A helical minibinder against a DUF1643 domain

A tryptophan on a helix, next to a leucine and near a strand bearing an aspartate, marks the binding site on this DUF1643 domain-containing protein from Streptosporangiaceae. All structures and binding effects described here come from computation, and none is an experimental result.

Target sequence: MRVHSDNRQPGPPARATGRGAVIDGPYRYDLWRTWTTAAHPSTCAWVMLNPSTADHTSDDPTIRRCIAYSRAWGHGALVVRNLFAFRSRNPQELLSADDPVGPDNDLWLTAHLDGVDRVVLAWGTGRYPRLAGDRWRRVAALLAPRNPVCLRTAKDGQPVHPLYQRADLNPIPWKEAA

Starting binder: MSEELRRKADYLIKAVKSMSDEEGYDLLKEILWRVRDADYSEEDQEIAFKGFREIKRIVKEREEARR

Predicted structure:
Amino acid sequence: MRVHSDNRQPGPPARATGRGAVIDGPYRYDLWRTWTTAAHPSTCAWVMLNPSTADHTSDDPTIRRCIAYSRAWGHGALVVRNLFAFRSRNPQELLSADDPVGPDNDLWLTAHLDGVDRVVLAWGTGRYPRLAGDRWRRVAALLAPRNPVCLRTAKDGQPVHPLYQRADLNPIPWKEAA
Amino acid sequence: MSEELRRKADYLIKAVKSMSDEEGYDLLKEILWRVRDADYSEEDQEIAFKGFREIKRIVKEREEARR
Repeated sequence: MRVHSDNRQPGPPARATGRGAVIDGPYRYDLWRTWTTAAHPSTCAWVMLNPSTADHTSDDPTIRRCIAYSRAWGHGALVVRNLFAFRSRNPQELLSADDPVGPDNDLWLTAHLDGVDRVVLAWGTGRYPRLAGDRWRRVAALLAPRNPVCLRTAKDGQPVHPLYQRADLNPIPWKEAA
Repeated sequence: MSEELRRKADYLIKAVKSMSDEEGYDLLKEILWRVRDADYSEEDQEIAFKGFREIKRIVKEREEARR
């Protein structure tokens, strides 16, 4: 497991600031971005389906949308976690992965939750959140004490993915469909 | 330094053997966050994550033995 951070200071590496990711082989367990100079920025945690191409130095379209929403809501930082830690550009690859969840993902999903100001569920609809024995249910239970929010819910009750949504959405309480 | 971190890892490996399962999982999460938040070298990260894996093994084996 490796913690990667983008240190813009010359000389020896400083504390992890600005941006970074935690990567372990095929898994990404955590990704963070900070765009304010505050010592303790208000932080928004996003929980999505699985990592794509973003790493400690680069953002994909999904990460850029999450940053835009988080900035618009007054946050100075975000962290990104996922139902499945397995990195892939195509969610269909989750079907063939030996362990798409990742051996440490539940620990990372709950690590330092008291230090974030908002938890946003955004893993999308359809079959993929249901893999690994309704993975979405397990993660929803782990995060329930944080009173998570979402952008909106789809017809199946799942929290929508941030891509292709209106830019001006505000977070709403997430309620699991009965 | 690296040697101080190895001694701390060895101490925590011993200490976890007398913790509850809940305390053991809380320790694992704290280690992950500390390594993520601190500016460790690659060598020091390896030391810390090696300790994390050993502690995780102890906690999980103990939990399974109680089932």

That tryptophan is the target's Trp108. The 67-residue binder meets it and its neighbour Leu107 with the second helix, while the third helix stretches from the target's N-terminus to its Asp104. Below, mutated positions always belong to the binder and their partners to the target. Each candidate is built from, and compared with, the running best.

The first candidate is L32I/E42P. Leu32, in the second helix, lies against Leu107 and Trp108, and Glu42, at the start of the third, against Arg2. The pair is predicted to weaken binding greatly. Ile32 adds a contact with Ala111, but Pro42 leaves Arg2, and the binder's Lys56 loses its hydrogen bond to the target's Pro103 backbone. Branching or proline rigidity may shift the helices.

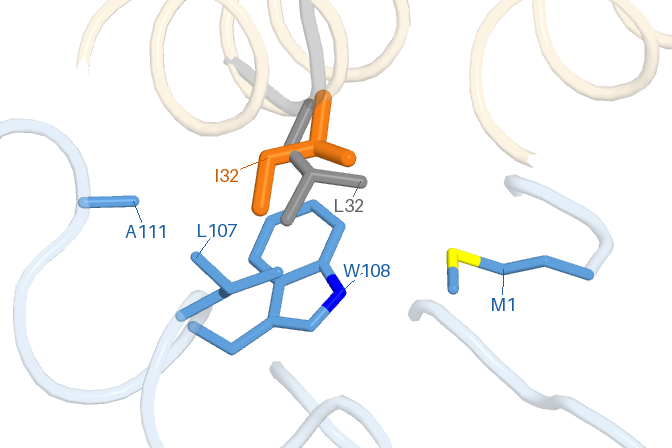
L32I near target Leu107, Trp108 and Ala111, with the old side chain gray, the new one orange and target residues blue. Only one of the repeated predictions is pictured each time, with dashes for its possible hydrogen bonds; the text counts only contacts that most of the models share.

E46K/F52H/K56I alters the third helix. Glu46 has no lasting partner, Phe52 rests on Asp104 and Leu107, and Lys56 bonds to the Pro103 backbone and pairs with Asp104. Predicted binding weakens sharply. No reliable pose emerges, perhaps because isoleucine cannot replace lysine's polar bonds and histidine covers Leu107 less well.

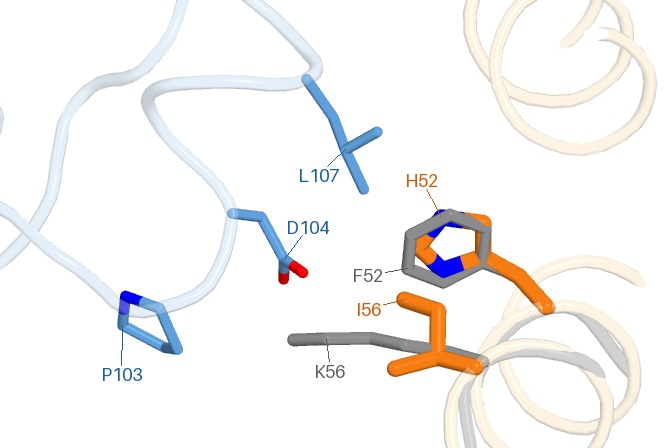
K56I and F52H, overlaid on the earlier pose, with target Pro103, Asp104 and Leu107.

In D37Y/Q45K, the outgoing Asp37 forms a salt bridge with Arg15, while Gln45 touches Val3 and hydrogen-bonds to its backbone. These mutations are predicted to weaken binding severely. The placement becomes uncertain; one possible cause is repulsion between Lys45 and the target's Arg2.

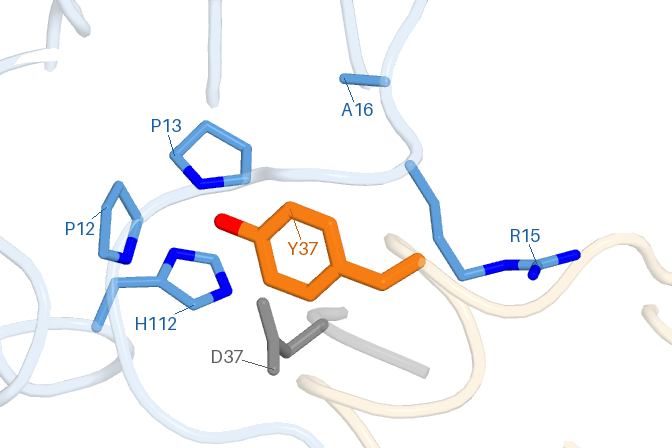
D37Y near target Arg15, Ala16 and His112.

D10E/E46D changes two residues without steady partners, in the first and third helices. It is predicted to strengthen binding and becomes the running best. Glu10 stays off the target, but Asp46 forms a salt bridge with Arg2, which the binder's Gln45 now also touches and hydrogen-bonds. The shorter acid plausibly positions that arginine better, although neither mutation is tried alone.

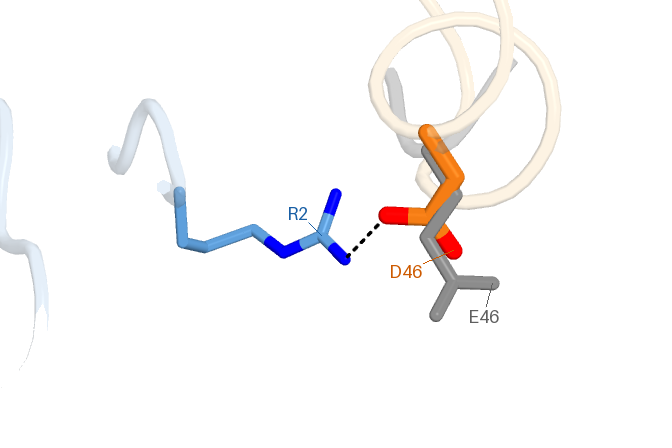
E46D beside target Arg2.

Next comes K29W/W33S/Q45E. Lys29 lies across Leu107, Thr110 and Ala111, Trp33 now both touches and hydrogen-bonds to His112, and Gln45 holds Arg2 and Val3. A large weakening of binding is predicted. The binder finds no dependable position. Serine offers little surface to His112, and glutamate lacks the amide hydrogens that may secure Gln45.

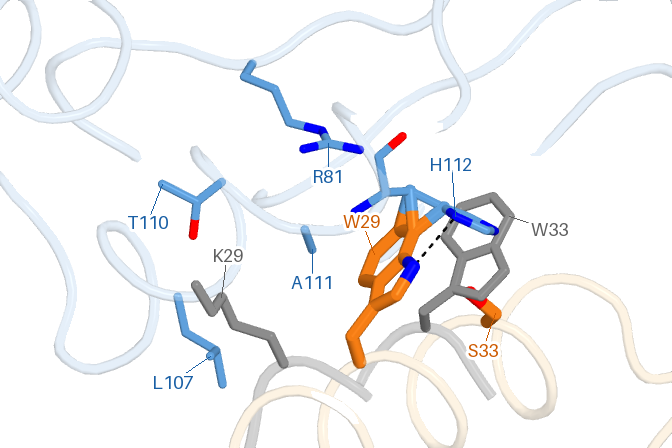
K29W and W33S near target Leu107, Thr110, Ala111 and His112.

Y25Q/R36T/E42D replaces Tyr25, which grazes Leu107; Arg36, which pairs with Asp30 and lies against Trp32 and Trp108; and Glu42, which has a backbone hydrogen bond with Arg2. This is predicted to weaken binding greatly. The pose is unresolved, possibly because threonine has neither arginine's reach nor its charge.

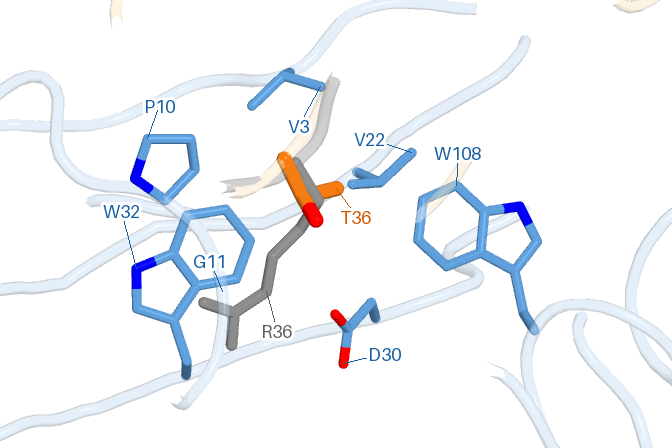
R36T among target Asp30, Trp32 and Trp108.

W33N/Q45E/K56P changes the residues bonded to His112, to Arg2 and Val3, and to Pro103 and Asp104, with Lys56 now also touching Leu107. Binding is predicted to weaken drastically. No trustworthy complex results. Three anchors change at once, and proline probably distorts the third helix too.

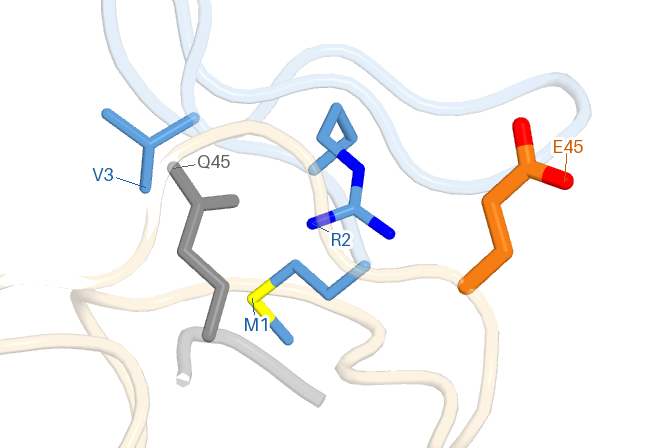
Q45E, overlaid on the earlier pose, with target Met1, Arg2 and Val3.

Y25L/K29I concerns Tyr25, at the fringe of Leu107, and Lys29, over Leu107, Thr110 and Ala111. The candidate is predicted to weaken binding by a wide margin. Its pose is uncertain, but isoleucine, like tryptophan before it, may suit this partly polar edge less than a flexible, charged chain.

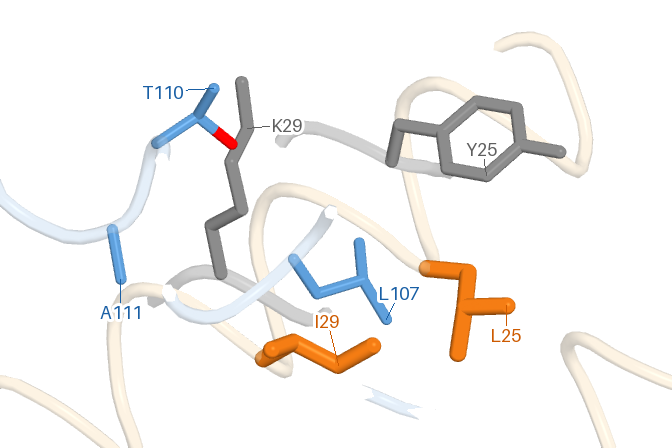
K29I and Y25L, overlaid on the earlier pose, with target Leu107, Thr110 and Ala111.

L28W/E42Q exchanges Leu28, which meets Leu107, and Glu42, beside Arg2. Much weaker binding is predicted. With no settled pose, crowding by tryptophan and the loss of an acid near arginine are both possible explanations.

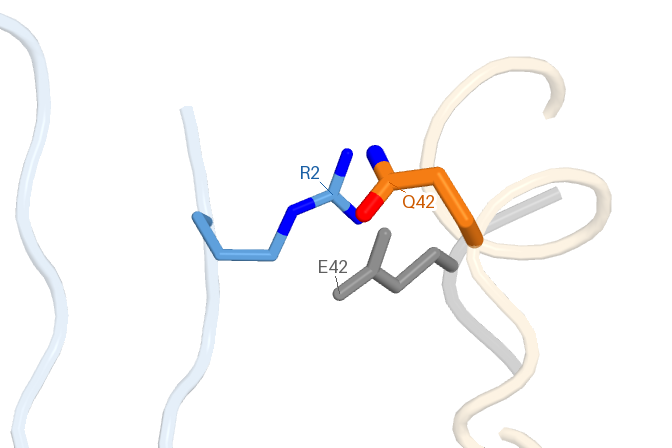
E42Q, overlaid on the earlier pose, with target Arg2.

K29R/D44Q/K60E revisits Lys29, over Leu107, Thr110 and Ala111, along with two third-helix residues lacking regular partners. The mutations are predicted to strengthen binding and are all carried forward. Arg29 keeps Thr110 and Ala111 but leaves Leu107, while Gln44 and Glu60 gain no partners. These contacts do not explain the gain.

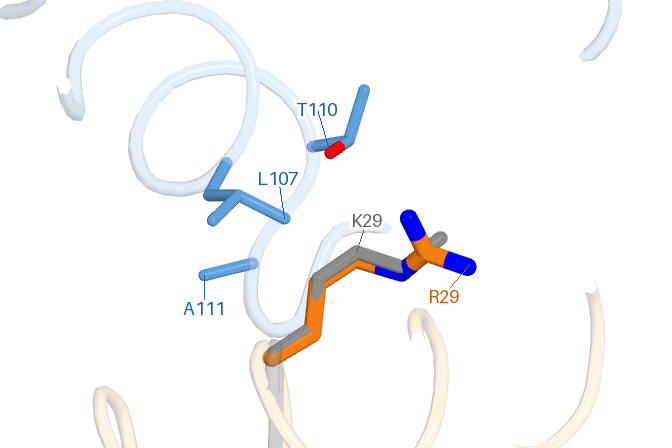
K29R near target Leu107, Thr110 and Ala111.

In L32S/R53Y, Leu32 covers Leu107 and Trp108, and Arg53, in the third helix, by now forms a salt bridge with Asp24. The change is predicted to weaken binding heavily. Docking becomes unreliable, probably because serine leaves a hydrophobic gap, tyrosine forfeits the charge pair, or both.

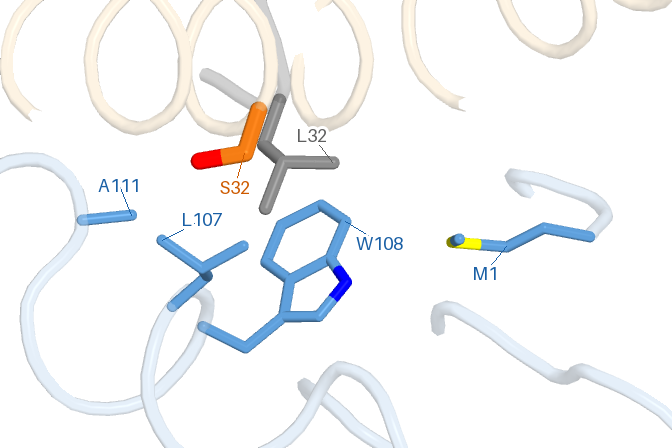
L32S, overlaid on the earlier pose, with target Leu107, Trp108 and Ala111.

D21V/D37T/R67Q involves both ends of the second helix and the binder's last residue. None has a steady partner, since Asp37 no longer pairs with Arg15. Binding is predicted to strengthen, and this becomes the running best. The new residues also stay off the target, so any benefit is presumably indirect, through the binder's shape or charge.

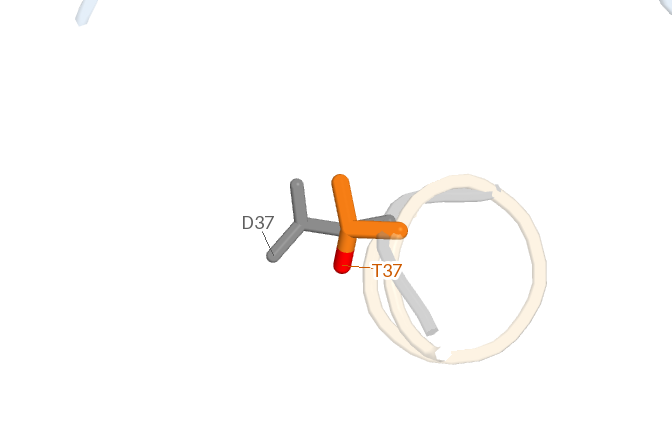
D37T, with no target residue close enough to draw.

V35M/R36I/K56R alters Val35, which brushes Val3; Arg36, at Asp30, Trp32 and Trp108; and Lys56, at Pro103, Asp104 and Leu107. It is predicted to weaken binding greatly. Met35 reaches Val3, Arg56 keeps the lysine's contacts, and Ile36 still meets both tryptophans but loses the salt bridge. The binder's Trp33 also loses its hydrogen bond to His112, and its Phe49 leaves Val3. Nonpolar packing alone seems insufficient at position 36.

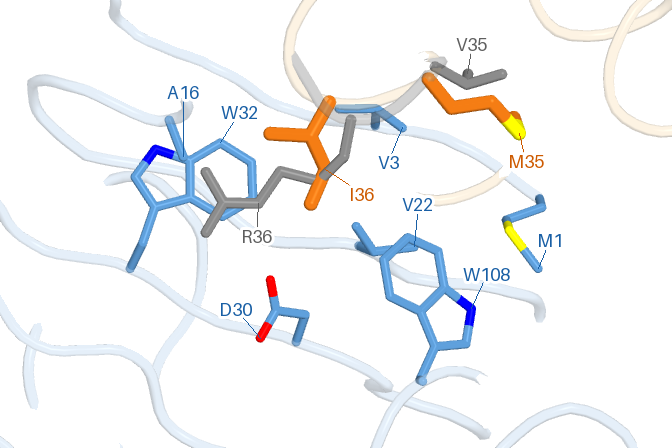
R36I and V35M near target Val3, Asp30, Trp32 and Trp108.

R36Y/D46Q/K56R mutates the partners of Asp30, Arg2 and Asp104, respectively. The prediction is again for far weaker binding. No pose is well supported, and neither tyrosine nor glutamine can form the salt bridge it replaces, a likely cause.

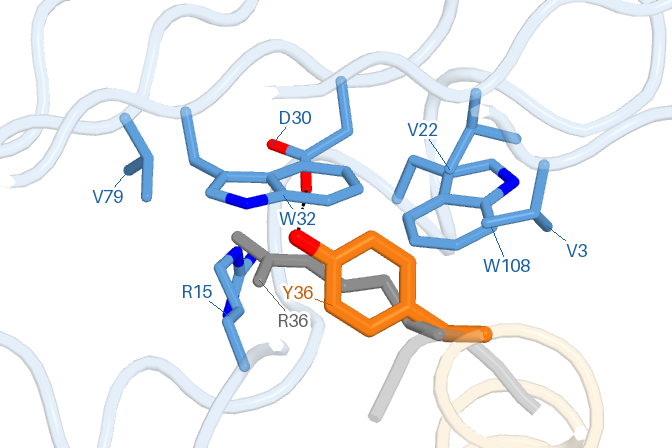
R36Y among target Asp30, Trp32 and Trp108.

L28M/Q45M/F49V replaces Leu28 on Leu107, Gln45 on Arg2 and Val3, and Phe49 on Met1 and Val3. It is predicted to weaken binding. Met28 keeps Leu107, which the binder's Tyr25 now also meets, but Met45 touches only Val3, without hydrogen bonds, and Val49 only Met1. The binder's Glu42 releases Arg2, and its Trp33 loses the hydrogen bond to His112. A looser grip on the target's N-terminus probably contributes.

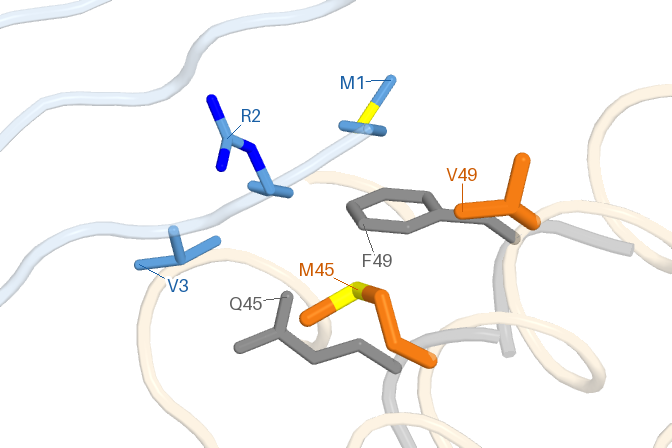
Q45M and F49V beside target Met1, Arg2 and Val3.

R53M/K56R changes Arg53, paired with Asp24, and Lys56, at Pro103, Asp104 and Leu107. Together they are predicted to weaken binding. Met53 has no steady partner, and Arg56 retains only the Asp104 salt bridge. Because Arg56 kept all the lysine's contacts in an earlier candidate, the losses may reflect a missing Asp24 anchor as much as arginine's shape.

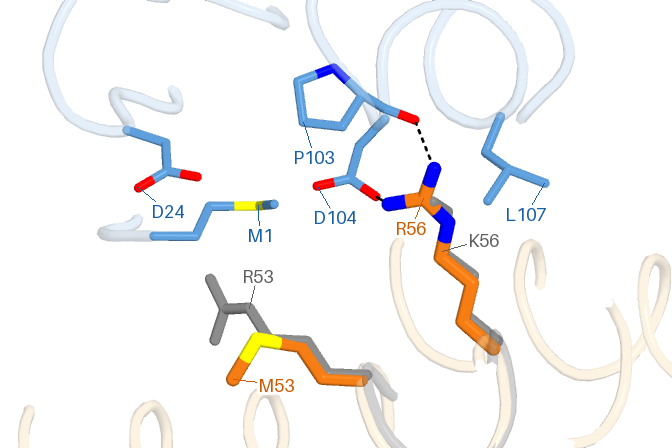
K56R and R53M near target Asp24, Pro103, Asp104 and Leu107.

The best design overall carries D10E/D21V/K29R/D37T/D44Q/E46D/K60E/R67Q. It has a confidently modelled interface and is predicted to bind far more strongly than the starting binder.

Final binder: MSEELRRKAEYLIKAVKSMSVEEGYDLLREILWRVRTADYSEEQQDIAFKGFREIKRIVEEREEARQ

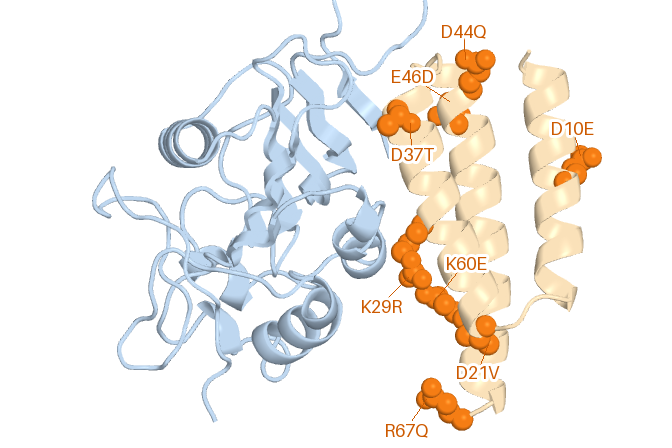
The final complex, with the target pale blue, the binder pale orange and side chains that differ from the start as orange spheres.

The predictions favor a hydrophobic centre ringed by matched charges, though mutations always come in groups, so individual roles remain inferred. Binder Leu28, Leu32 and Phe52 cover target Leu107, with Leu32 also meeting Trp108, while binder Phe49 covers target Met1 and Val3 and binder Trp33 engages target His112. Target Asp30, Asp24 and Asp104 call for long positive side chains, supplied by binder Arg36, Arg53 and Lys56, and a flexible, basic residue at binder position 29 suits target Thr110 and Ala111. Target Arg2 is best met by acids at binder positions 42 and 46 and a glutamine at 45. The changes to avoid are those that neutralize these charge pairs, shrink the hydrophobic residues, add bulk at positions 28 or 29, or put proline in the third helix.